# Fitting a helical minibinder to an archaeal VapC toxin

How can a small protein grip a surface where oily side chains lie beside polar and charged ones? This site on an archaeal VapC family toxin, from a type II toxin-antitoxin system, presents three phenylalanines among aliphatic, amide and ionizable groups. A binder has to cover the nonpolar patches without stranding polar atoms away from both water and a partner.

All structures and binding outcomes here come from computation, not experiment.

Target sequence: MKKIMRFIDTNILVHAFTFGPRKGACVEVLKGDECFVSSPLILSELFSTLFRITKNKQFCHSIITELIRNTQFSFVSIDKNIAFEAVSHMNKYDLHFNDACHYATAVACGCEAIVSYDKDFDGMPLKRIEP

Starting binder, 76 residues: DPEIERVTRELFRLNLEAEGPEGERLMKRMIRTHGGIIKAAYRAYELGDEEAARELERLLREFARLAEEMRRVIAR

The binder meets the target through its first two helices and the loop between them. Each trial makes one mutation in the binder and compares the result with the reference, the best design so far, which is initially the starting binder.

## 1. Asn15 to Gly

Changing Asn15 to Gly in helix 1 reduces predicted binding. The asparagine hydrogen-bonds to the backbone of target Phe17 and rests against target Phe17 and Phe59. Glycine keeps only a main-chain hydrogen bond to target Lys23, and binder Leu16 also loses touch with target Ala16. Binder Met27 picks up a contact with Phe59, but this apparently cannot replace a side chain that both packs and bonds.

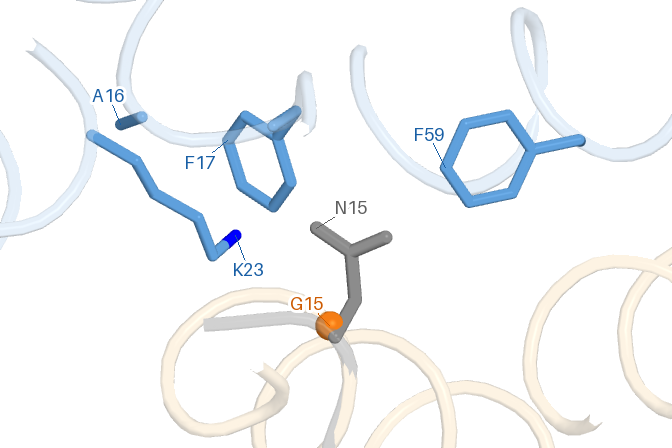
Asn15 to Gly beside target Ala16, Phe17, Lys23 and Phe59, with the old side chain in gray, the new one in orange and target residues in blue. These views use one predicted model apiece and draw its polar contacts as dashes; the text counts only contacts that most of the models share.

## 2. Glu24 to His

With Glu24 to His in helix 2, predicted binding is unchanged. Both side chains lie against Phe19, in a target loop. Trading a carboxylate for an imidazole ring adds no new partner, and the reference keeps its glutamate.

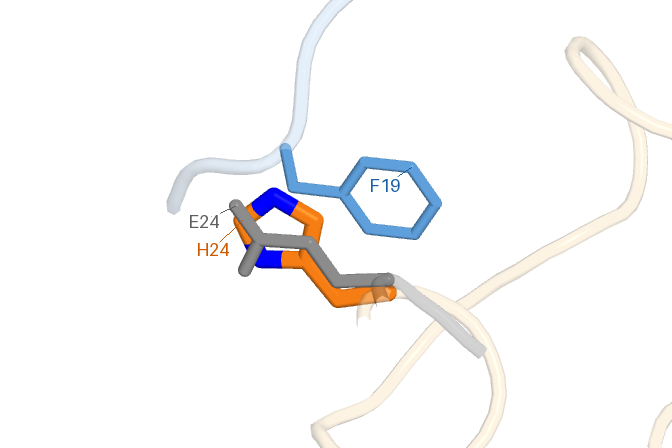
Glu24 to His next to target Phe19.

## 3. Glu24 to Gln

The mutation Glu24 to Gln is predicted to be harmless, though it brings no gain. Glutamine preserves the shape of glutamate and its contact with target Phe19 while removing the charge, which suggests that the charge matters little here.

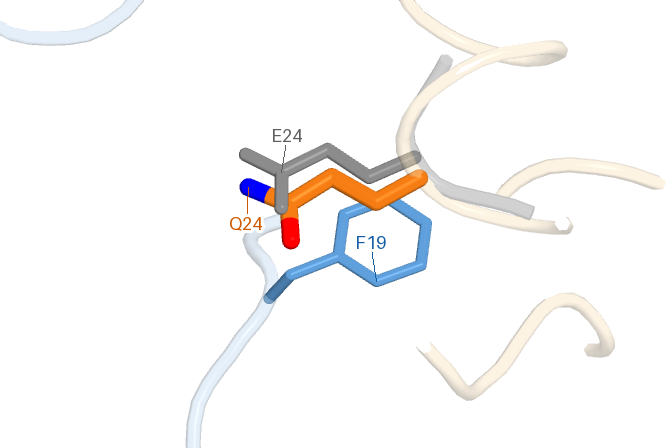
Glu24 to Gln alongside target Phe19.

## 4. Ala18 to Ile

When Ala18 in the binder's loop becomes Ile, the modelled interface deteriorates. The larger residue reaches only target Phe19, as alanine already does, while binder Leu16 loses its contact with target Ala16. A bulky, branched side chain may shift the loop and the adjoining end of helix 1.

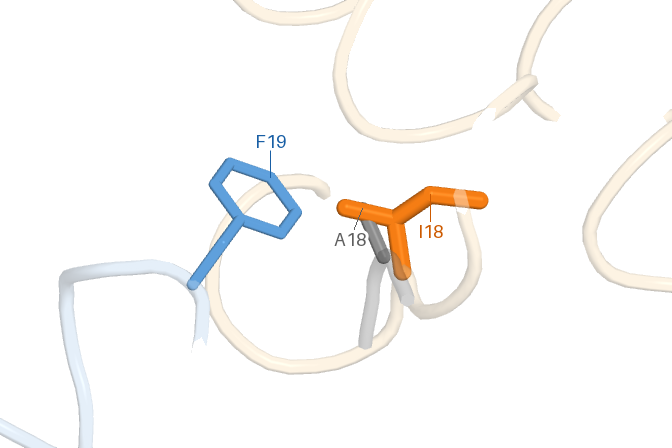
Ala18 to Ile near target Phe19.

## 5. Arg9 to Tyr

Replacing Arg9 with Tyr in helix 1 leaves predicted binding about the same. Arginine only grazes target Glu66, whereas tyrosine settles against it. The extra packing may be offset by the loss of a positive charge near an acid. Arg9 stays.

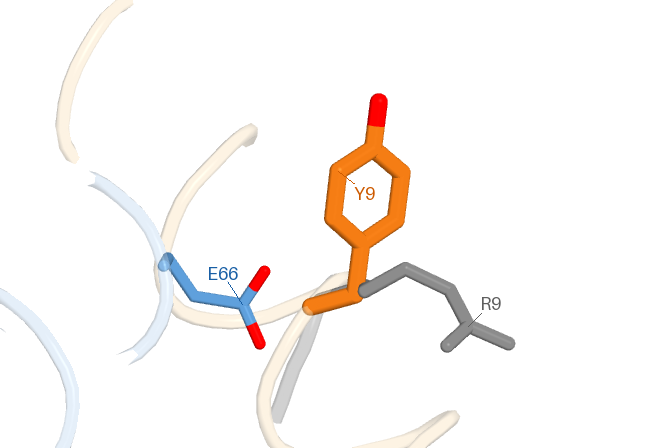
Arg9 to Tyr beside target Glu66.

## 6. Ile31 to Gly

The variant with Ile31 to Gly in helix 2 is predicted to bind more weakly. Isoleucine covers target Asn56 and Phe59. Glycine gives up both packing contacts for a backbone hydrogen bond to Asn56, and binder Leu16 again parts from target Ala16. The likely cost is lost nonpolar cover on Phe59, perhaps compounded by glycine's tendency to loosen helices.

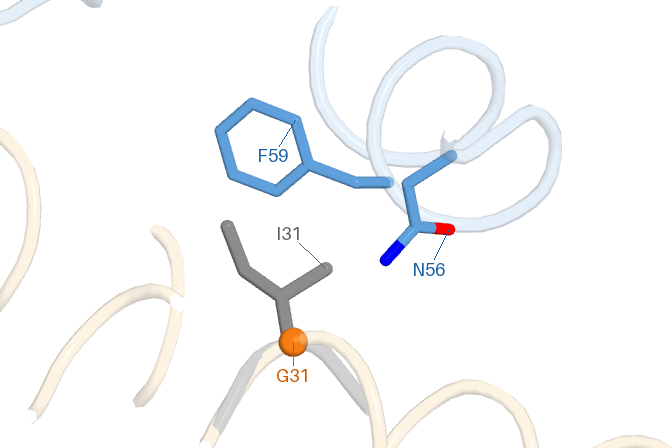
Ile31 to Gly with target Asn56 and Phe59.

## 7. Asn15 to Tyr

Mutating Asn15 to Tyr makes the design less likely to bind, by the model. Tyrosine retains the hydrogen bonds to target Phe17 and Lys23, keeps the packing on Phe17 and Phe59, and also reaches target Phe19. The contacts alone do not explain the decline, though a large ring may sit awkwardly in a space that suits a compact amide.

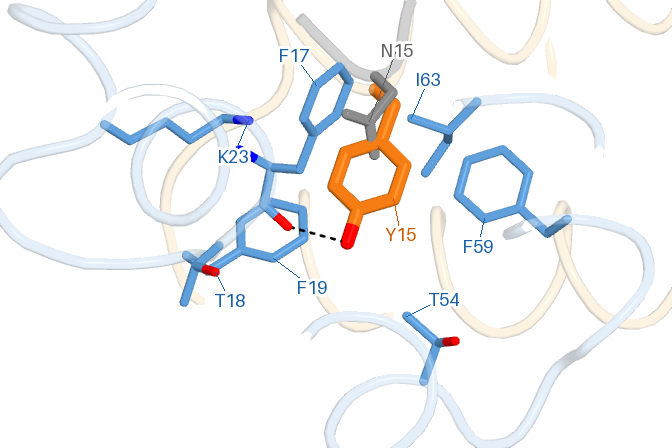
Asn15 to Tyr among target residues including Phe17, Phe19, Lys23 and Phe59.

## 8. Leu11 to Tyr

Leu11 to Tyr, in helix 1, is predicted to be harmful. Leucine just brushes target Phe59, while tyrosine presses against both Phe59 and target Ser62. No lost contact accounts for the result. Crowding is one possibility, and a poorly satisfied hydroxyl is another.

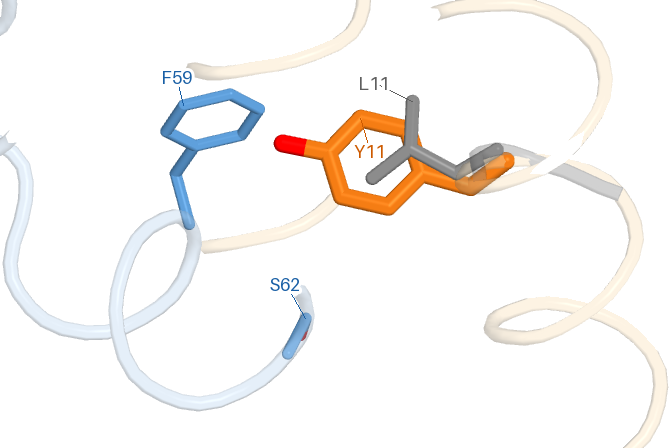
Leu11 to Tyr next to target Phe59 and Ser62.

## 9. Glu24 to Ser

Shortening Glu24 to Ser makes no appreciable difference to predicted binding. Even this small residue touches target Phe19, so the contact seems not to need a long side chain. The starting binder is still the reference.

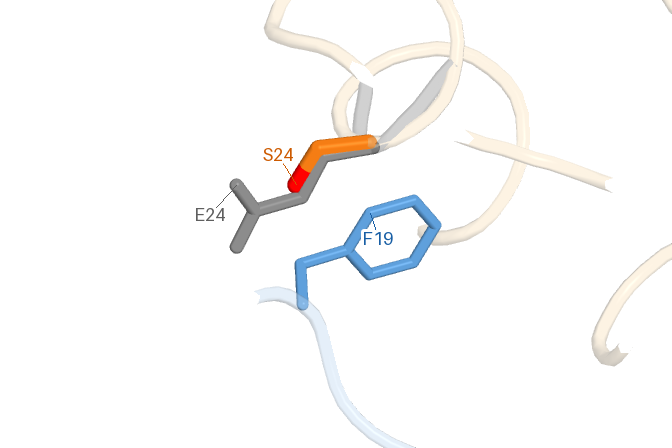
Glu24 to Ser beside target Phe19.

## 10. Glu5 to Arg

With Glu5 to Arg, early in helix 1, predicted binding is improved. Glutamate makes only glancing contact with target Arg69. Arginine packs against that residue and forms a salt bridge with target Glu66. Two positive charges now lie close together, but the new ion pair plausibly outweighs their repulsion. This design becomes the reference.

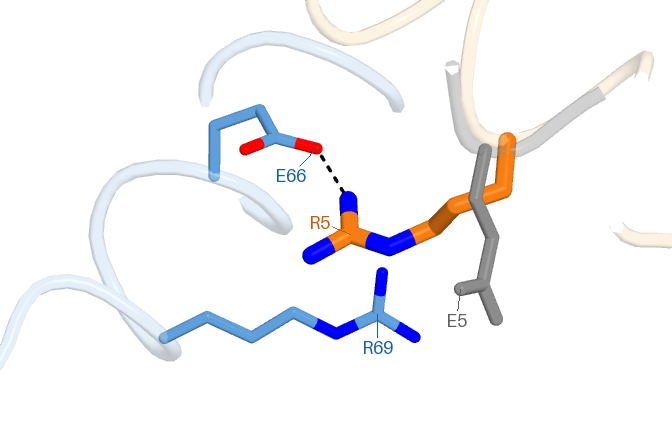
Glu5 to Arg with target Glu66 and Arg69.

## 11. Ile4 to Leu

Swapping Ile4 for Leu in helix 1 has a neutral effect on predicted binding. Neither isomer makes lasting contact with the target, so moving the branch point has little at the interface to act on. Ile4 is retained.

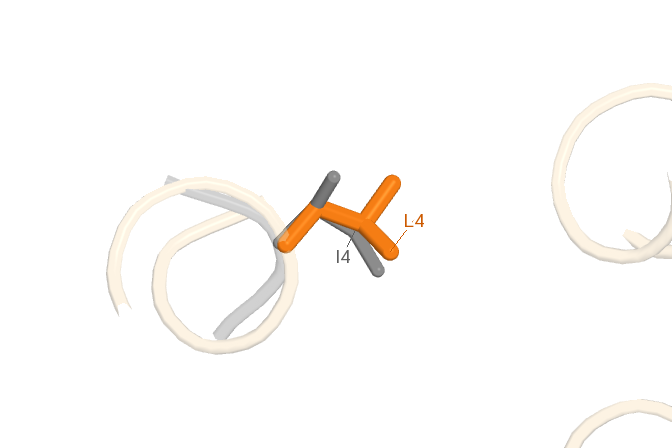
Ile4 to Leu, with no target residue close enough to be drawn.

## 12. Gly35 to Ser

The modelled interface improves when Gly35 in helix 2 becomes Ser. Glycine scarcely reaches target Gln58, whereas serine packs against it and forms a hydrogen bond. A small hydroxyl group probably suits this spot because it gives the glutamine a polar partner with little added bulk. Ser35 joins Arg5 in the reference.

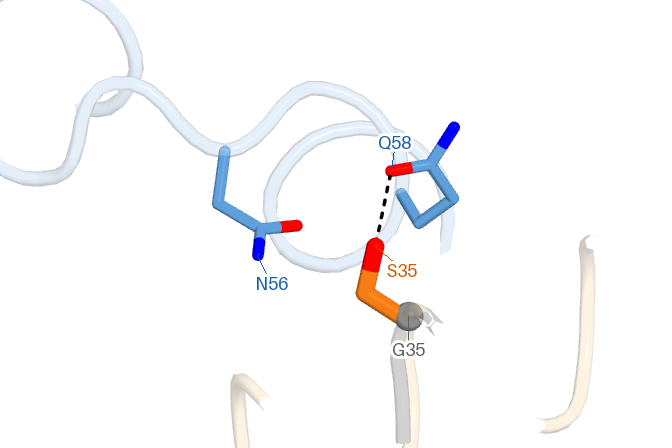
Gly35 to Ser near target Asn56 and Gln58.

## 13. Ile31 to Met

Predicted binding holds steady with Ile31 to Met. Methionine still covers target Phe59, and a backbone hydrogen bond replaces the packing on target Asn56. Glycine makes that bond too but fares worse in the model, which points to nonpolar contact with Phe59 as this position's main job. The reference keeps isoleucine.

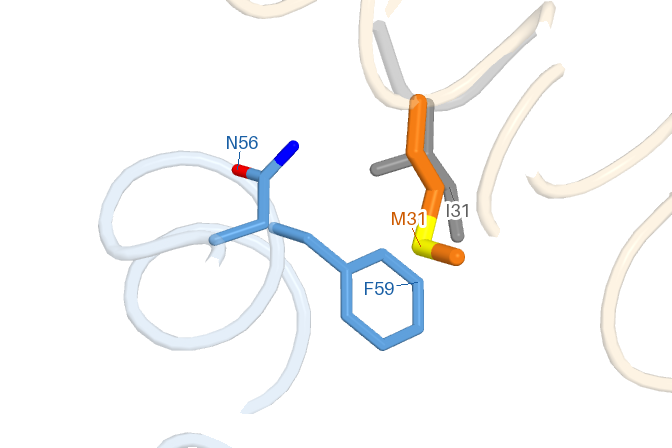
Ile31 to Met beside target Asn56 and Phe59.

## 14. Glu24 to Val

Introducing Val in place of Glu24 reduces predicted binding. Valine still touches target Phe19, and binder Arg5 packs against target Arg69, but binder Asn15 loses its hydrogen bond to the backbone of target Phe17. Unlike the tolerated His, Gln and Ser, valine is nonpolar and branches close to the main chain. It may disturb the local geometry enough to pull Asn15 out of line.

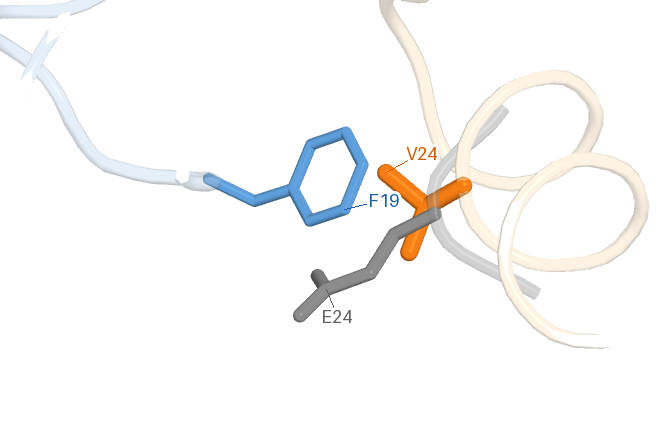
Glu24 to Val next to target Phe19.

## 15. His34 to Tyr

The design carrying His34 to Tyr in helix 2 is predicted to bind more tightly. Histidine only skims target Ser62, while the longer tyrosine lies against both Ser62 and target Gln58. Elsewhere, binder Thr8 gains contact with target Glu66 and binder Leu16 loses contact with target Val27. The ring probably fills space that histidine leaves open along this target helix. Tyr34 enters the reference alongside Arg5 and Ser35.

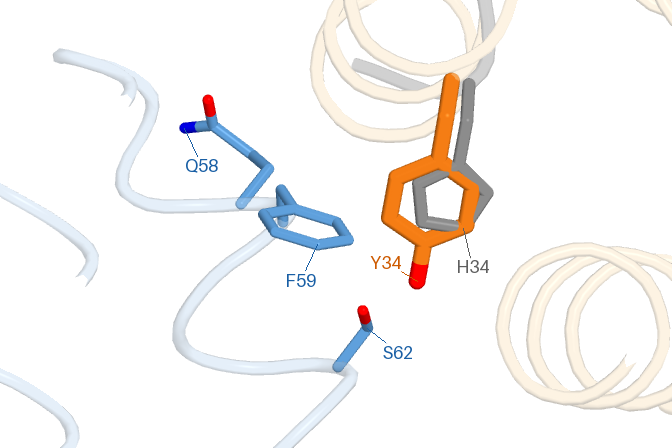
His34 to Tyr with target Gln58, Phe59 and Ser62.

## 16. Asn15 to Phe

Under the mutation Asn15 to Phe, the modelled interface deteriorates. The ring touches target Phe17, Thr18, Phe19, Lys23 and Phe59, and the main-chain bond to Lys23 survives, but the hydrogen bond to the Phe17 backbone is gone.

The neighbors rearrange as well. Binder Leu16 and Ala18 form backbone hydrogen bonds to Lys23, and Leu16 regains target Val27 but loses target Ala16, while binder Leu11 loses Phe59. Since tyrosine keeps the Phe17 bond and also lowers predicted binding, this position seems to need asparagine's modest size as well as its polarity.

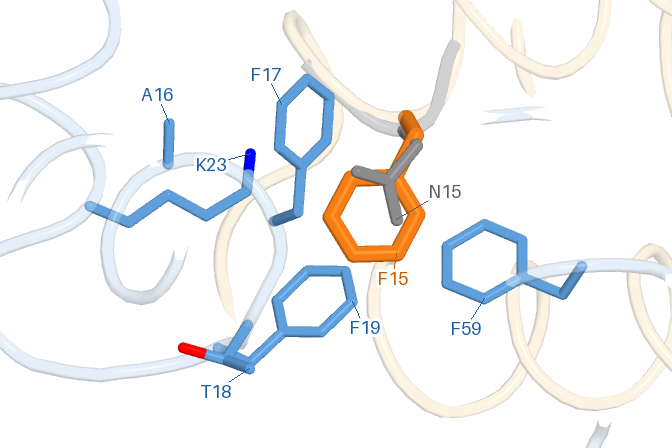
Asn15 to Phe among target Ala16, Phe17, Thr18, Phe19, Lys23 and Phe59.

## The resulting design

The best design overall combines Glu5 to Arg, Gly35 to Ser and His34 to Tyr. Its predicted binding is far better than that of the starting binder, and its interface is modelled with confidence.

Final binder: DPEIRRVTRELFRLNLEAEGPEGERLMKRMIRTYSGIIKAAYRAYELGDEEAARELERLLREFARLAEEMRRVIAR

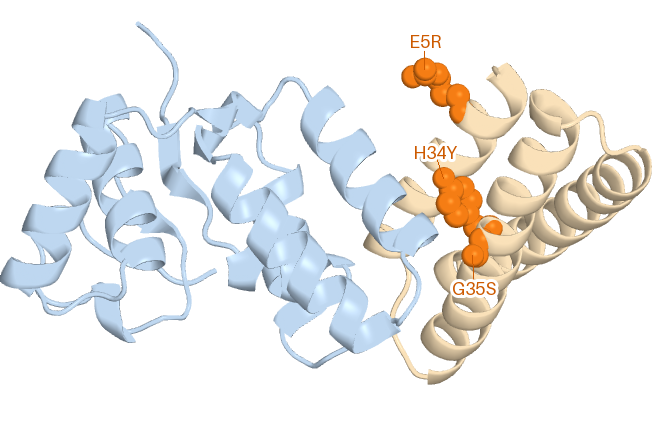
The whole final complex, with the target in pale blue, the binder in pale orange and the side chains that differ from the start as orange spheres.

## What this target wants from a binder

The predictions favor keeping a nonpolar center around the target's phenylalanines. Binder Phe12 lies against target Phe17, Ile63, Glu66 and Leu67, binder Leu16 meets target Ala16 and Phe17, and binder Met27 touches target Phe19, although none of these binder positions is varied here. Position 31 needs a hydrophobic side chain, Ile or Met, over target Phe59. Position 15 does best with Asn, a compact residue that can bond to the Phe17 backbone.

Around this center, the model favors Tyr34 against target Gln58 and Ser62, and Ser35 as a hydrogen-bond partner for Gln58. It also prefers Arg to Glu at position 5, with the reason less certain: the final structure keeps Arg5 near target Arg69 but no longer shows the salt bridge to Glu66. Position 24 accepts polar residues of varied size.

The predictions disfavor glycine at binder positions 15 and 31, aromatic rings at 15, tyrosine at 11, isoleucine at 18 and valine at 24. Added bulk is predicted to help where helix 2 only lightly touches target Gln58 and Ser62, and to hurt in and around Asn15, even when it creates more contacts.